# Mutating a minibinder against a bacterial phospholipase A2

The target was a prokaryotic phospholipase A2 from Streptomycetaceae, a member of an enzyme family that hydrolyses phospholipids. Its site was largely helical, with charged, aromatic and aliphatic side chains around two glycines. A 74-residue minibinder met it with strands and loops.

Target sequence: MTRVRTALPALAVAVAAALGPGAAPVSAETPLQRADRLMTMGYAEFARQPHAAPFDWETDGCTGLDVARQATFRQACVQHDFGYGNYGPSSTLRLDPTDTRRAWIDKRFYQEMRQICTDQHGSDGQCMADAETIYGGVRLLGGLRW

Starting binder: QVVFSFKGLSEDSVIRKLEAAGYKLVSDFKPDDDDDLKIRSARFVDADGNEYIGLFLENEKGKRSFELFRLKEQ

Here is the predicted structure of the unmutated complex.
Amino acid sequence: MTRVRTALPALAVAVAAALGPGAAPVSAETPLQRADRLMTMGYAEFARQPHAAPFDWETDGCTGLDVARQATFRQACVQHDFGYGNYGPSSTLRLDPTDTRRAWIDKRFYQEMRQICTDQHGSDGQCMADAETIYGGVRLLGGLRW
Amino acid sequence: QVVFSFKGLSEDSVIRKLEAAGYKLVSDFKPDDDDDLKIRSARFVDADGNEYIGLFLENEKGKRSFELFRLKEQ
């Protein structure tokens, strides 16, 4: 069987080869790189993601907002909670517990809230003004939760 | 918790309205500008000693807004 090796390379792409379990997926994405990818996707795509380990997926939504603002921006709030809950100094993973990263997480939140206004509210001026107020609030007070 | 919200008022007009409603300004203004918003804040207290943060915003188009937040942990 001088050629059996050629058939095995073709099958190694799809099956467990006789050479053993060393053919694990080659995704070298670190937890930080994976979290960055999750934080840079849109709010709707984020909401469809499976809650995979090792991340903390706990969220209180938009705690501190009135009911109408919570309903409008919930998906952006959930993504923002993921940022604080995994990057921050109070989180278990502490992926990047710096003021620079917190500012980036807050800016991502602002971008997604404005995207909700565009997607779901016709870029309504009140929706945009609410996004500005919430963003200003997290810039001012978000450190208390970080 | 948002307690008051005003739009389009000057900072002086907001302070006067808050004082008339029993909220006293107790700090200087603290600027916290950012690329997209002008953010200013100041502390207020009511007659019972509860503390509040006033958030003053102005966007790039010059639209002003104000929100008063109660500091619940006090």
């Amino acid at each position: 069987m001088t050629r059996v090796r050629t058939a095995l390379p073709a099958l190694a792409v799809a099956v467990a080869a006789a050479l053993g379990p060393g053919a694990a997926p080659v995704s070298a994405e670190t937890p930080l790189q994976r979290a960055d990818r999750l934080m840079t996707m849109g709010y709707a795509e984020f909401a469809r993601q499976p809650h995979a380990a090792p991340f903390d997926w706990e969220t209180d939504g938009c705690t501190g907002l009135d009911v109408a603002r919570q309903a409008t921006f919930r998906q952006a709030c959930v993504q923002h909670d993921f940022g604080y809950g995994n990057y921050g100094p109070s989180s278990t993973l502490r992926l990047d517990p710096t003021d620079t990263r917190r500012a980036w997480i807050d800016k991502r939140f602002y971008q997604e809230m404005r995207q909700i206004c565009t997607d779901q509210h016709g870029s309504d001026g009140q929706c945009m003004a609410d996004a500005e107020t919430i963003y200003g609030g997290v810039r001012l007070l978000g450190g208390l939760r970080w | 918790q948002v307690v008051f919200s005003f739009k389009g008022l000057s900072e002086d007009s907001v302070i006067r309205k808050l004082e008339a409603a029993g909220y006293k300004l107790v700090s200087d203004f603290k600027p916290d500008d950012d690329d997209d918003l002008k953010i200013r804040s100041a502390r207020f207290v009511d007659a019972d000693g509860n503390e509040y943060i006033g958030l003053f915003l102005e966007n790039e188009k010059g639209k002003r807004s104000f929100e008063l937040f109660r500091l619940k942990e006090q």

Every structure and binding effect described here was a computational prediction, not a measurement. Each mutant was made from the best design so far, called the parent, and compared with it. All mutations were in the binder.

## I39E and E67D

With I39E and E67D, the binder was predicted to bind far less avidly. Binder I39 had packed against target R139, while binder E67 had formed a salt bridge with target R69 and rested on T133. The mutant could not be placed reliably. Aspartate keeps glutamate's charge but has less reach, which may have mattered, as may the loss of the nonpolar isoleucine.

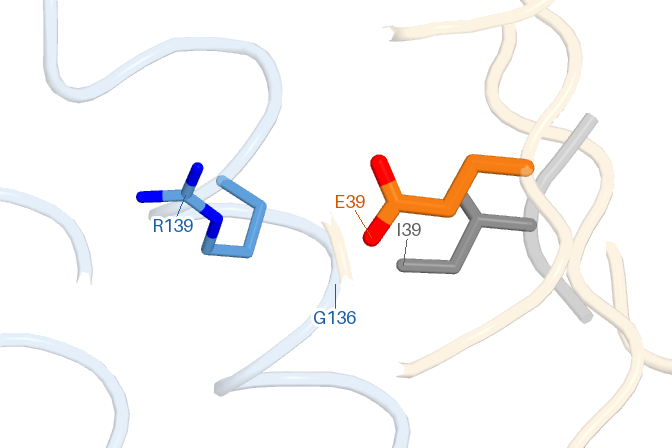
I39E near target G136 and R139, with the old side chain gray, the new one orange and target residues blue. Here and below, any dashes link polar atoms that lie close in one sampled model; a bond that most other predictions lack is treated as absent in the text.

## I39Y and L57V

After I39Y and L57V, the computed affinity was lower. Tyrosine added bulk where I39 had met target R139, and valine shortened a leucine that only grazed target E132, T133 and G136. No dependable pose emerged to show which mattered.

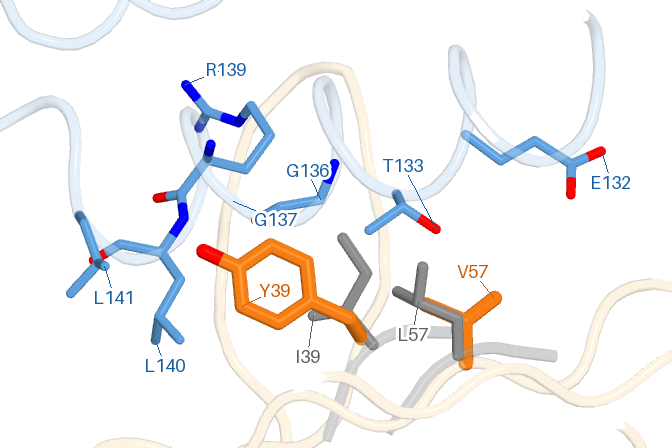
I39Y and L57V, laid onto the parent's pose, near target E132, T133, G136, R139 and L140.

## L55W

Should L55W be adopted, the prediction ran, the target would be held more weakly. Binder L55 had lain against target G136 and L140, and the mutant's position was uncertain. Glycine lets a partner come close to the helix backbone, where a rigid indole was perhaps too large.

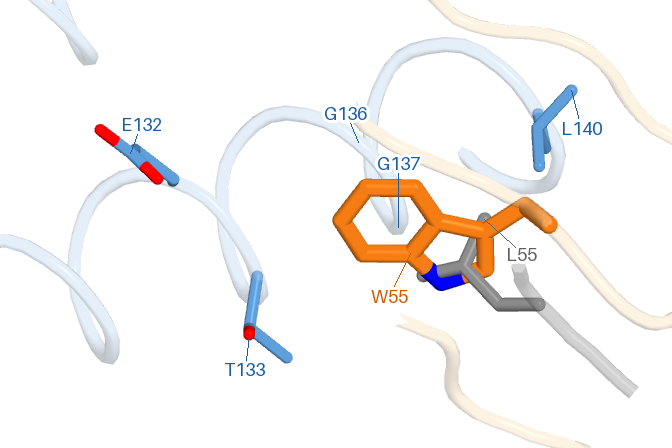
L55W beside target G136, G137 and L140.

## L37M and I39A

When L37M and I39A were made, predicted binding was poorer, with no settled binding mode. Binder L37 had packed on target E132 and Y135, and I39 on R139. Methionine is more flexible and alanine much smaller, so either could have loosened that packing.

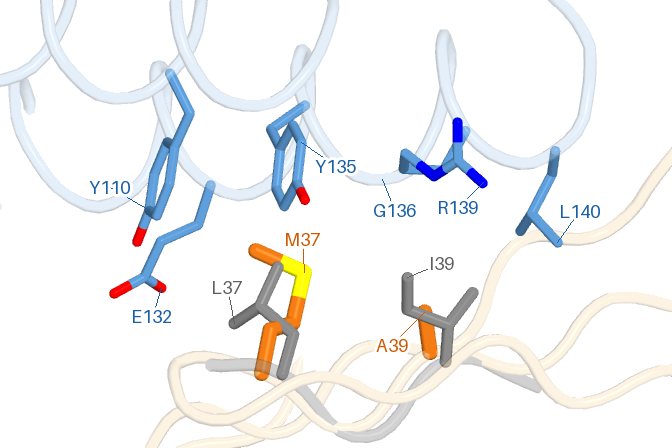
L37M and I39A near target E132, Y135 and R139.

## D32F and K72P

Introducing D32F and K72P gave tighter modelled binding. Binder D32 had only brushed target R139, whereas F32 packed against both R139 and L140. An aromatic ring suits a leucine and the hydrocarbon stem of an arginine, which plausibly outweighed losing the salt bridge from binder D34 to target K107. Neither lysine nor proline at 72 made a steady contact, though an indirect contribution remained possible. This mutant became the parent.

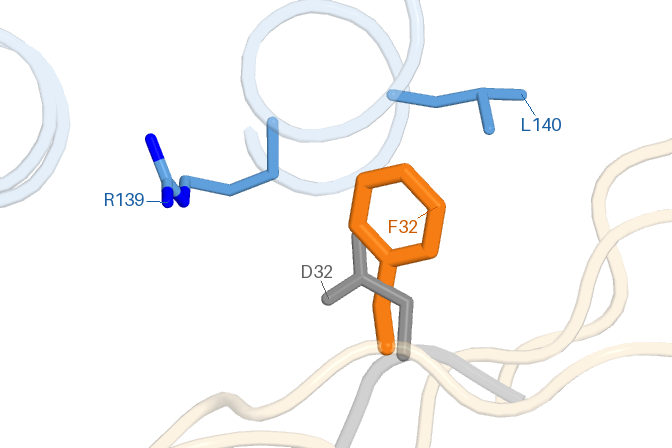
D32F beside target R139 and L140.

## V2I and L55Q

Carrying V2I and L55Q, the binder was predicted to bind more readily. Q55 kept leucine's packing on target G136 and L140 and added hydrogen bonds to the backbone of T133 and G137. A slim side chain with an amide tip seemed suited to this exposed backbone, although its effect was not isolated. Binder I2 just skimmed target G64, R69 and T133, where valine had skimmed only R69.

Binder I39 gained contact with target L140, while binder L57 lost its packing on T133 and binder E67 its salt bridge to R69. Both mutations were carried forward.

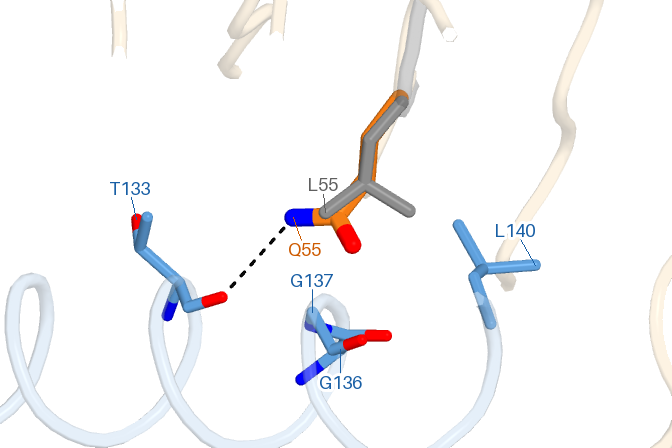
L55Q among target T133, G136, G137 and L140.

## D34H

With D34H, the binder was expected to bind far less avidly. Binder D34 had packed on target Y135 and hydrogen-bonded to it. Histidine made no lasting contact, and neighbouring binder D36 lost its packing on target Y110. The small carboxylate apparently helped anchor this loop.

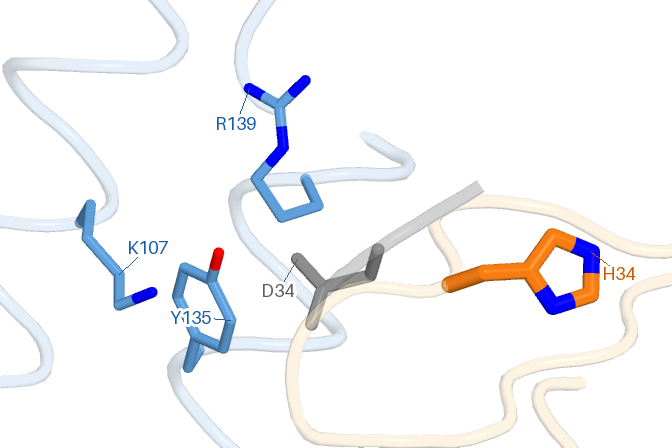
D34H near target K107, Y135 and R139.

## L57R

After L57R, the predicted affinity was much lower. Binder L57 had packed against target E132, and the mutant had no trustworthy pose. Arginine might seem a natural partner for glutamate, but the position probably needed compact nonpolar packing.

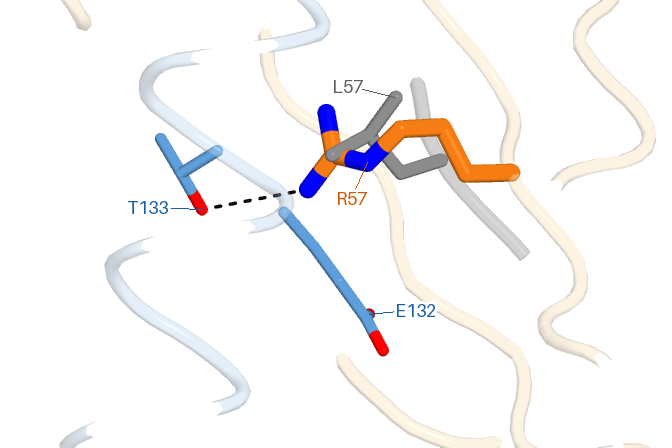
L57R beside target E132 and T133.

## F32R

Were F32R adopted, the target would be held far more weakly, according to the prediction. The ring that had covered target R139 and L140 was gone, and the complex could not be modelled with confidence. A positive charge beside R139, together with the lost hydrophobic surface, was a likely cause.

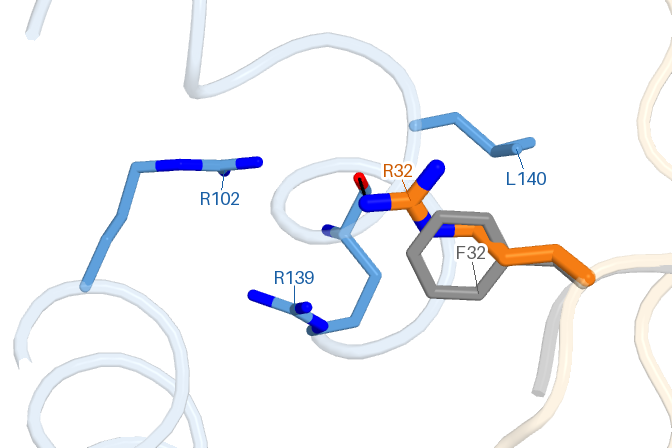
F32R near target R102, R139 and L140.

## D36S and L37Y

Once D36S and L37Y were made, computed binding was much poorer. Binder D36 had formed a salt bridge with target K107 and packed on Y110, while L37 had rested on target E132 and Y135. Serine removed the charge and tyrosine demanded more room, but without a reliable pose neither could be singled out.

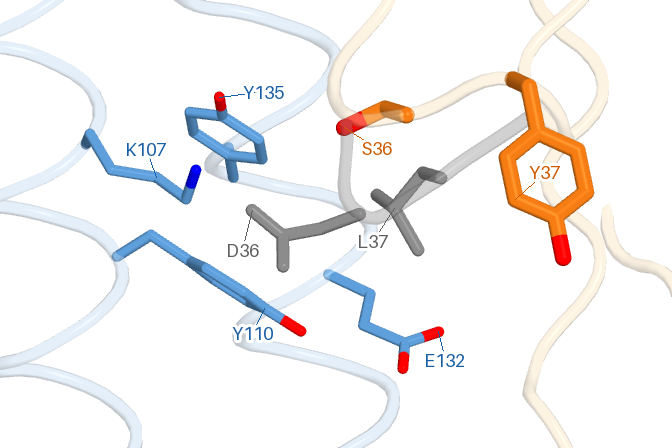
D36S and L37Y near target K107, Y110, E132 and Y135.

## F32Y and F69T

Introducing F32Y and F69T led to far looser predicted binding and an unresolved pose. Binder F32 had packed on target R139 and L140, and binder F69 on L141. Both replacements brought a hydroxyl to these largely nonpolar contacts, and threonine also removed a ring. Tyrosine alone might still have been tolerated.

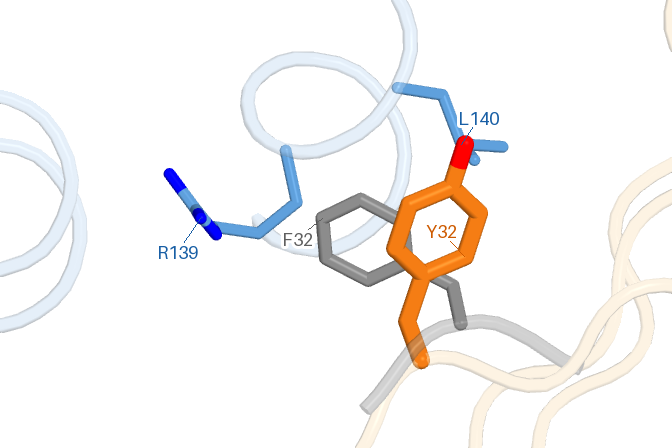
F32Y beside target R139 and L140.

## F32L and L57Y

Bearing F32L and L57Y, the binder was expected to bind much less readily. Leucine offered no flat face for target R139 and L140, and tyrosine enlarged the residue lying against target E132. Either could have been responsible, and no convincing placement was found.

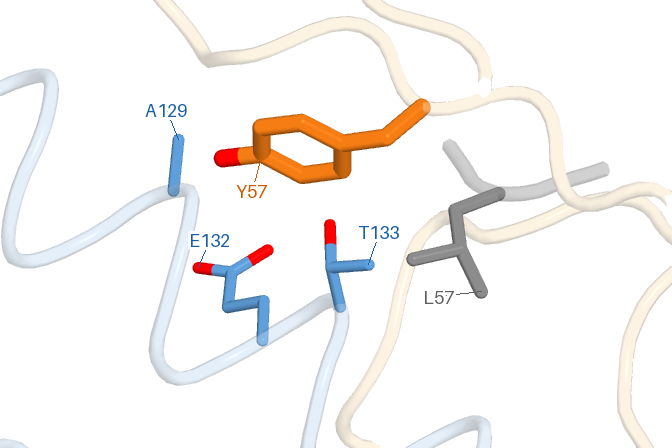
L57Y near target A129, E132 and T133.

## F32W and E60Q

With F32W and E60Q, the binder was predicted to bind about as avidly as before. W32 still packed on target L140, though no longer on R139, and binder I53 gained contact with L140 as I39 lost it. Position 60 made no steady contact in either form. A second kind of aromatic thus seemed acceptable at 32, but the parent was retained.

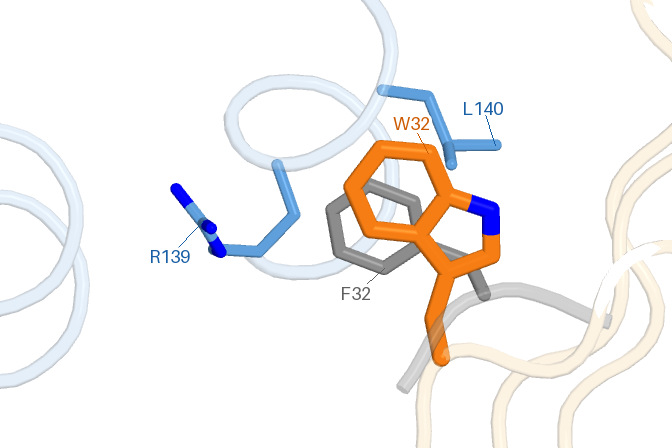
F32W beside target R139 and L140.

## L57E

After L57E, the modelled affinity was far lower, and the pose was uncertain. A carboxylate replaced the leucine against target E132, inviting repulsion. Since arginine had also fared badly, losing leucine's nonpolar fit was probably the shared problem.

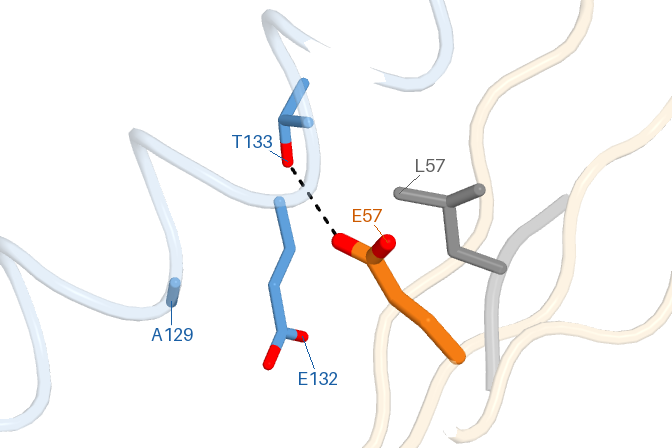
L57E near target A129, E132 and T133.

## I2Y

On adopting I2Y, the binder was predicted to hold the target far more tightly. Isoleucine had grazed target G64, R69 and T133, yet tyrosine made no steady target contact at all. Binder E67 did regain its salt bridge with target R69. Tyrosine may have acted indirectly, through the binder's sheet or its seating, but the contacts did not fully explain so large a gain. This mutant became the parent.

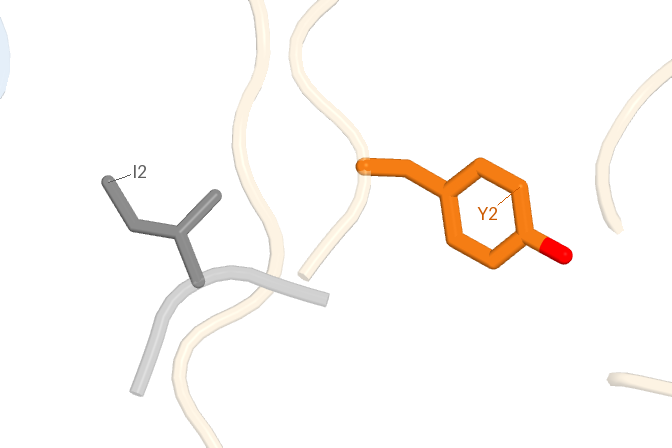
I2Y, with the old binder laid onto the new pose and no target residue close enough to draw.

## Q1M and D36E

When Q1M and D36E were made, expected binding was poorer. Binder residue 1 only brushed target G64 either way. E36 kept the packing on target K107 and Y110 and reached Y135, but lost the K107 salt bridge, perhaps because its longer chain misplaced the charge. Binder D34 gained a salt bridge to target R139, and I39 packed there too, evidently without making up the difference.

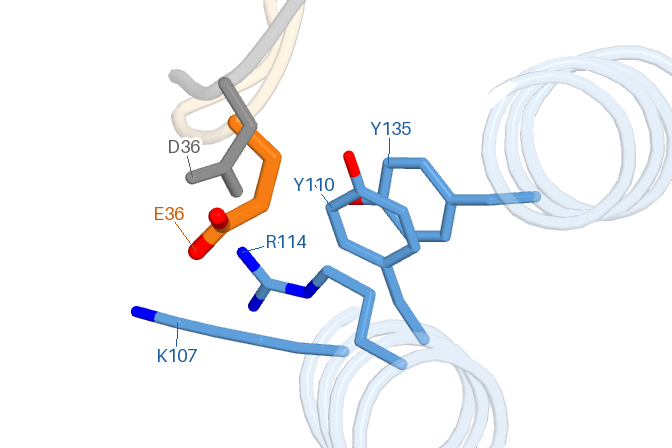
D36E near target K107, Y110 and Y135.

## K63E

Introducing K63E produced looser predicted binding. Neither lysine nor glutamate touched the target consistently, so contacts offered no explanation. The charge reversal may have affected the binder's own fold or its longer-range electrostatics.

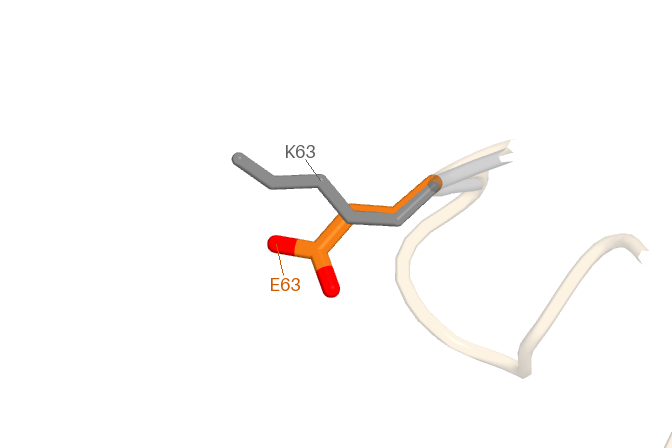
K63E, with no target residue near enough to be drawn.

## N59H and F69H

With N59H and F69H in place, the binder was computed to bind far less readily. H59 preserved asparagine's hydrogen bond and packing with target E132 and also reached A129. Binder H69 still touched target L141 but lost phenylalanine's contact with G137. Elsewhere, binder L57 gained packing on target T133, and binder E60 gained packing and a backbone hydrogen bond with E132. A smaller, more polar ring at 69 may have outweighed these additions, though H59 could also have been responsible.

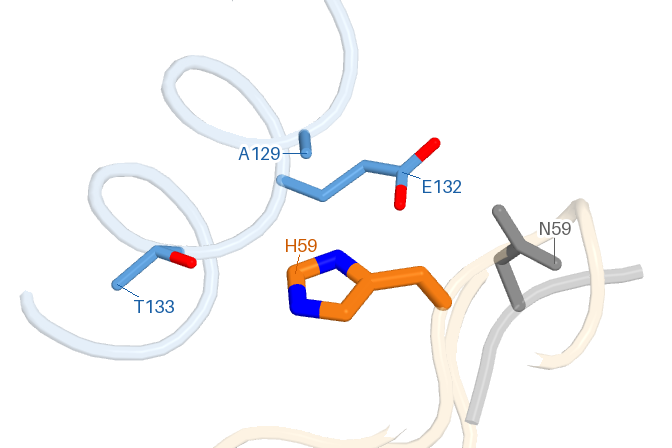
N59H beside target A129, E132 and T133.

## What the target wants from a binder

The best design was the I2Y mutant, which differed from the start by V2Y, D32F, L55Q and K72P. It was predicted to bind far better, with a confidently modelled interface.

Final binder: QYVFSFKGLSEDSVIRKLEAAGYKLVSDFKPFDDDDLKIRSARFVDADGNEYIGQFLENEKGKRSFELFRLPEQ

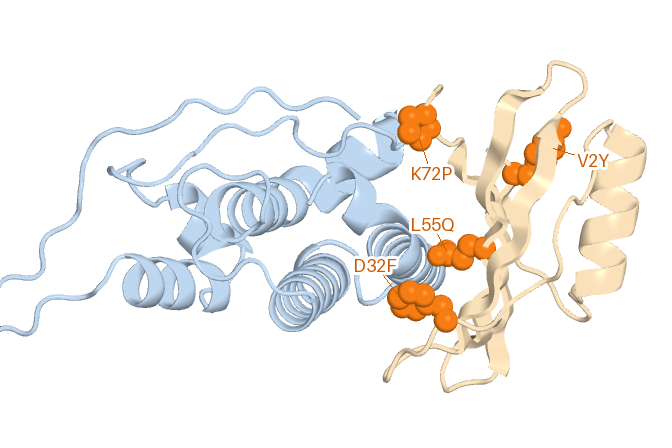
The final complex, with the target pale blue, the binder pale orange and side chains that differ from the start as orange spheres.

The predictions favored nonpolar cover for target L140 and L141. Binder F32, I39 and S41 met L140, while I53, F69 and L71 met L141, and P72 ended up against target L144. Position 32 did best with phenylalanine or tryptophan. Near the target's glycines, a slender glutamine at binder position 55 combined packing with backbone hydrogen bonds.

Around this core, the favored binder kept short acids at 34 and 36, facing target Y135 and K107 respectively, and E67 paired with target R69. Binder L37, L57 and N59 lay against target E132. Tyrosine was preferred at binder position 2 and lysine at 63, although neither steadily touched the target.

The predictions argued against either charge at 57, arginine at 32, tryptophan at 55 and histidine at 34. Replacing L37, I39, D36 or F69 also went poorly, though always alongside another mutation. Extra contacts alone were no guarantee of better predicted binding.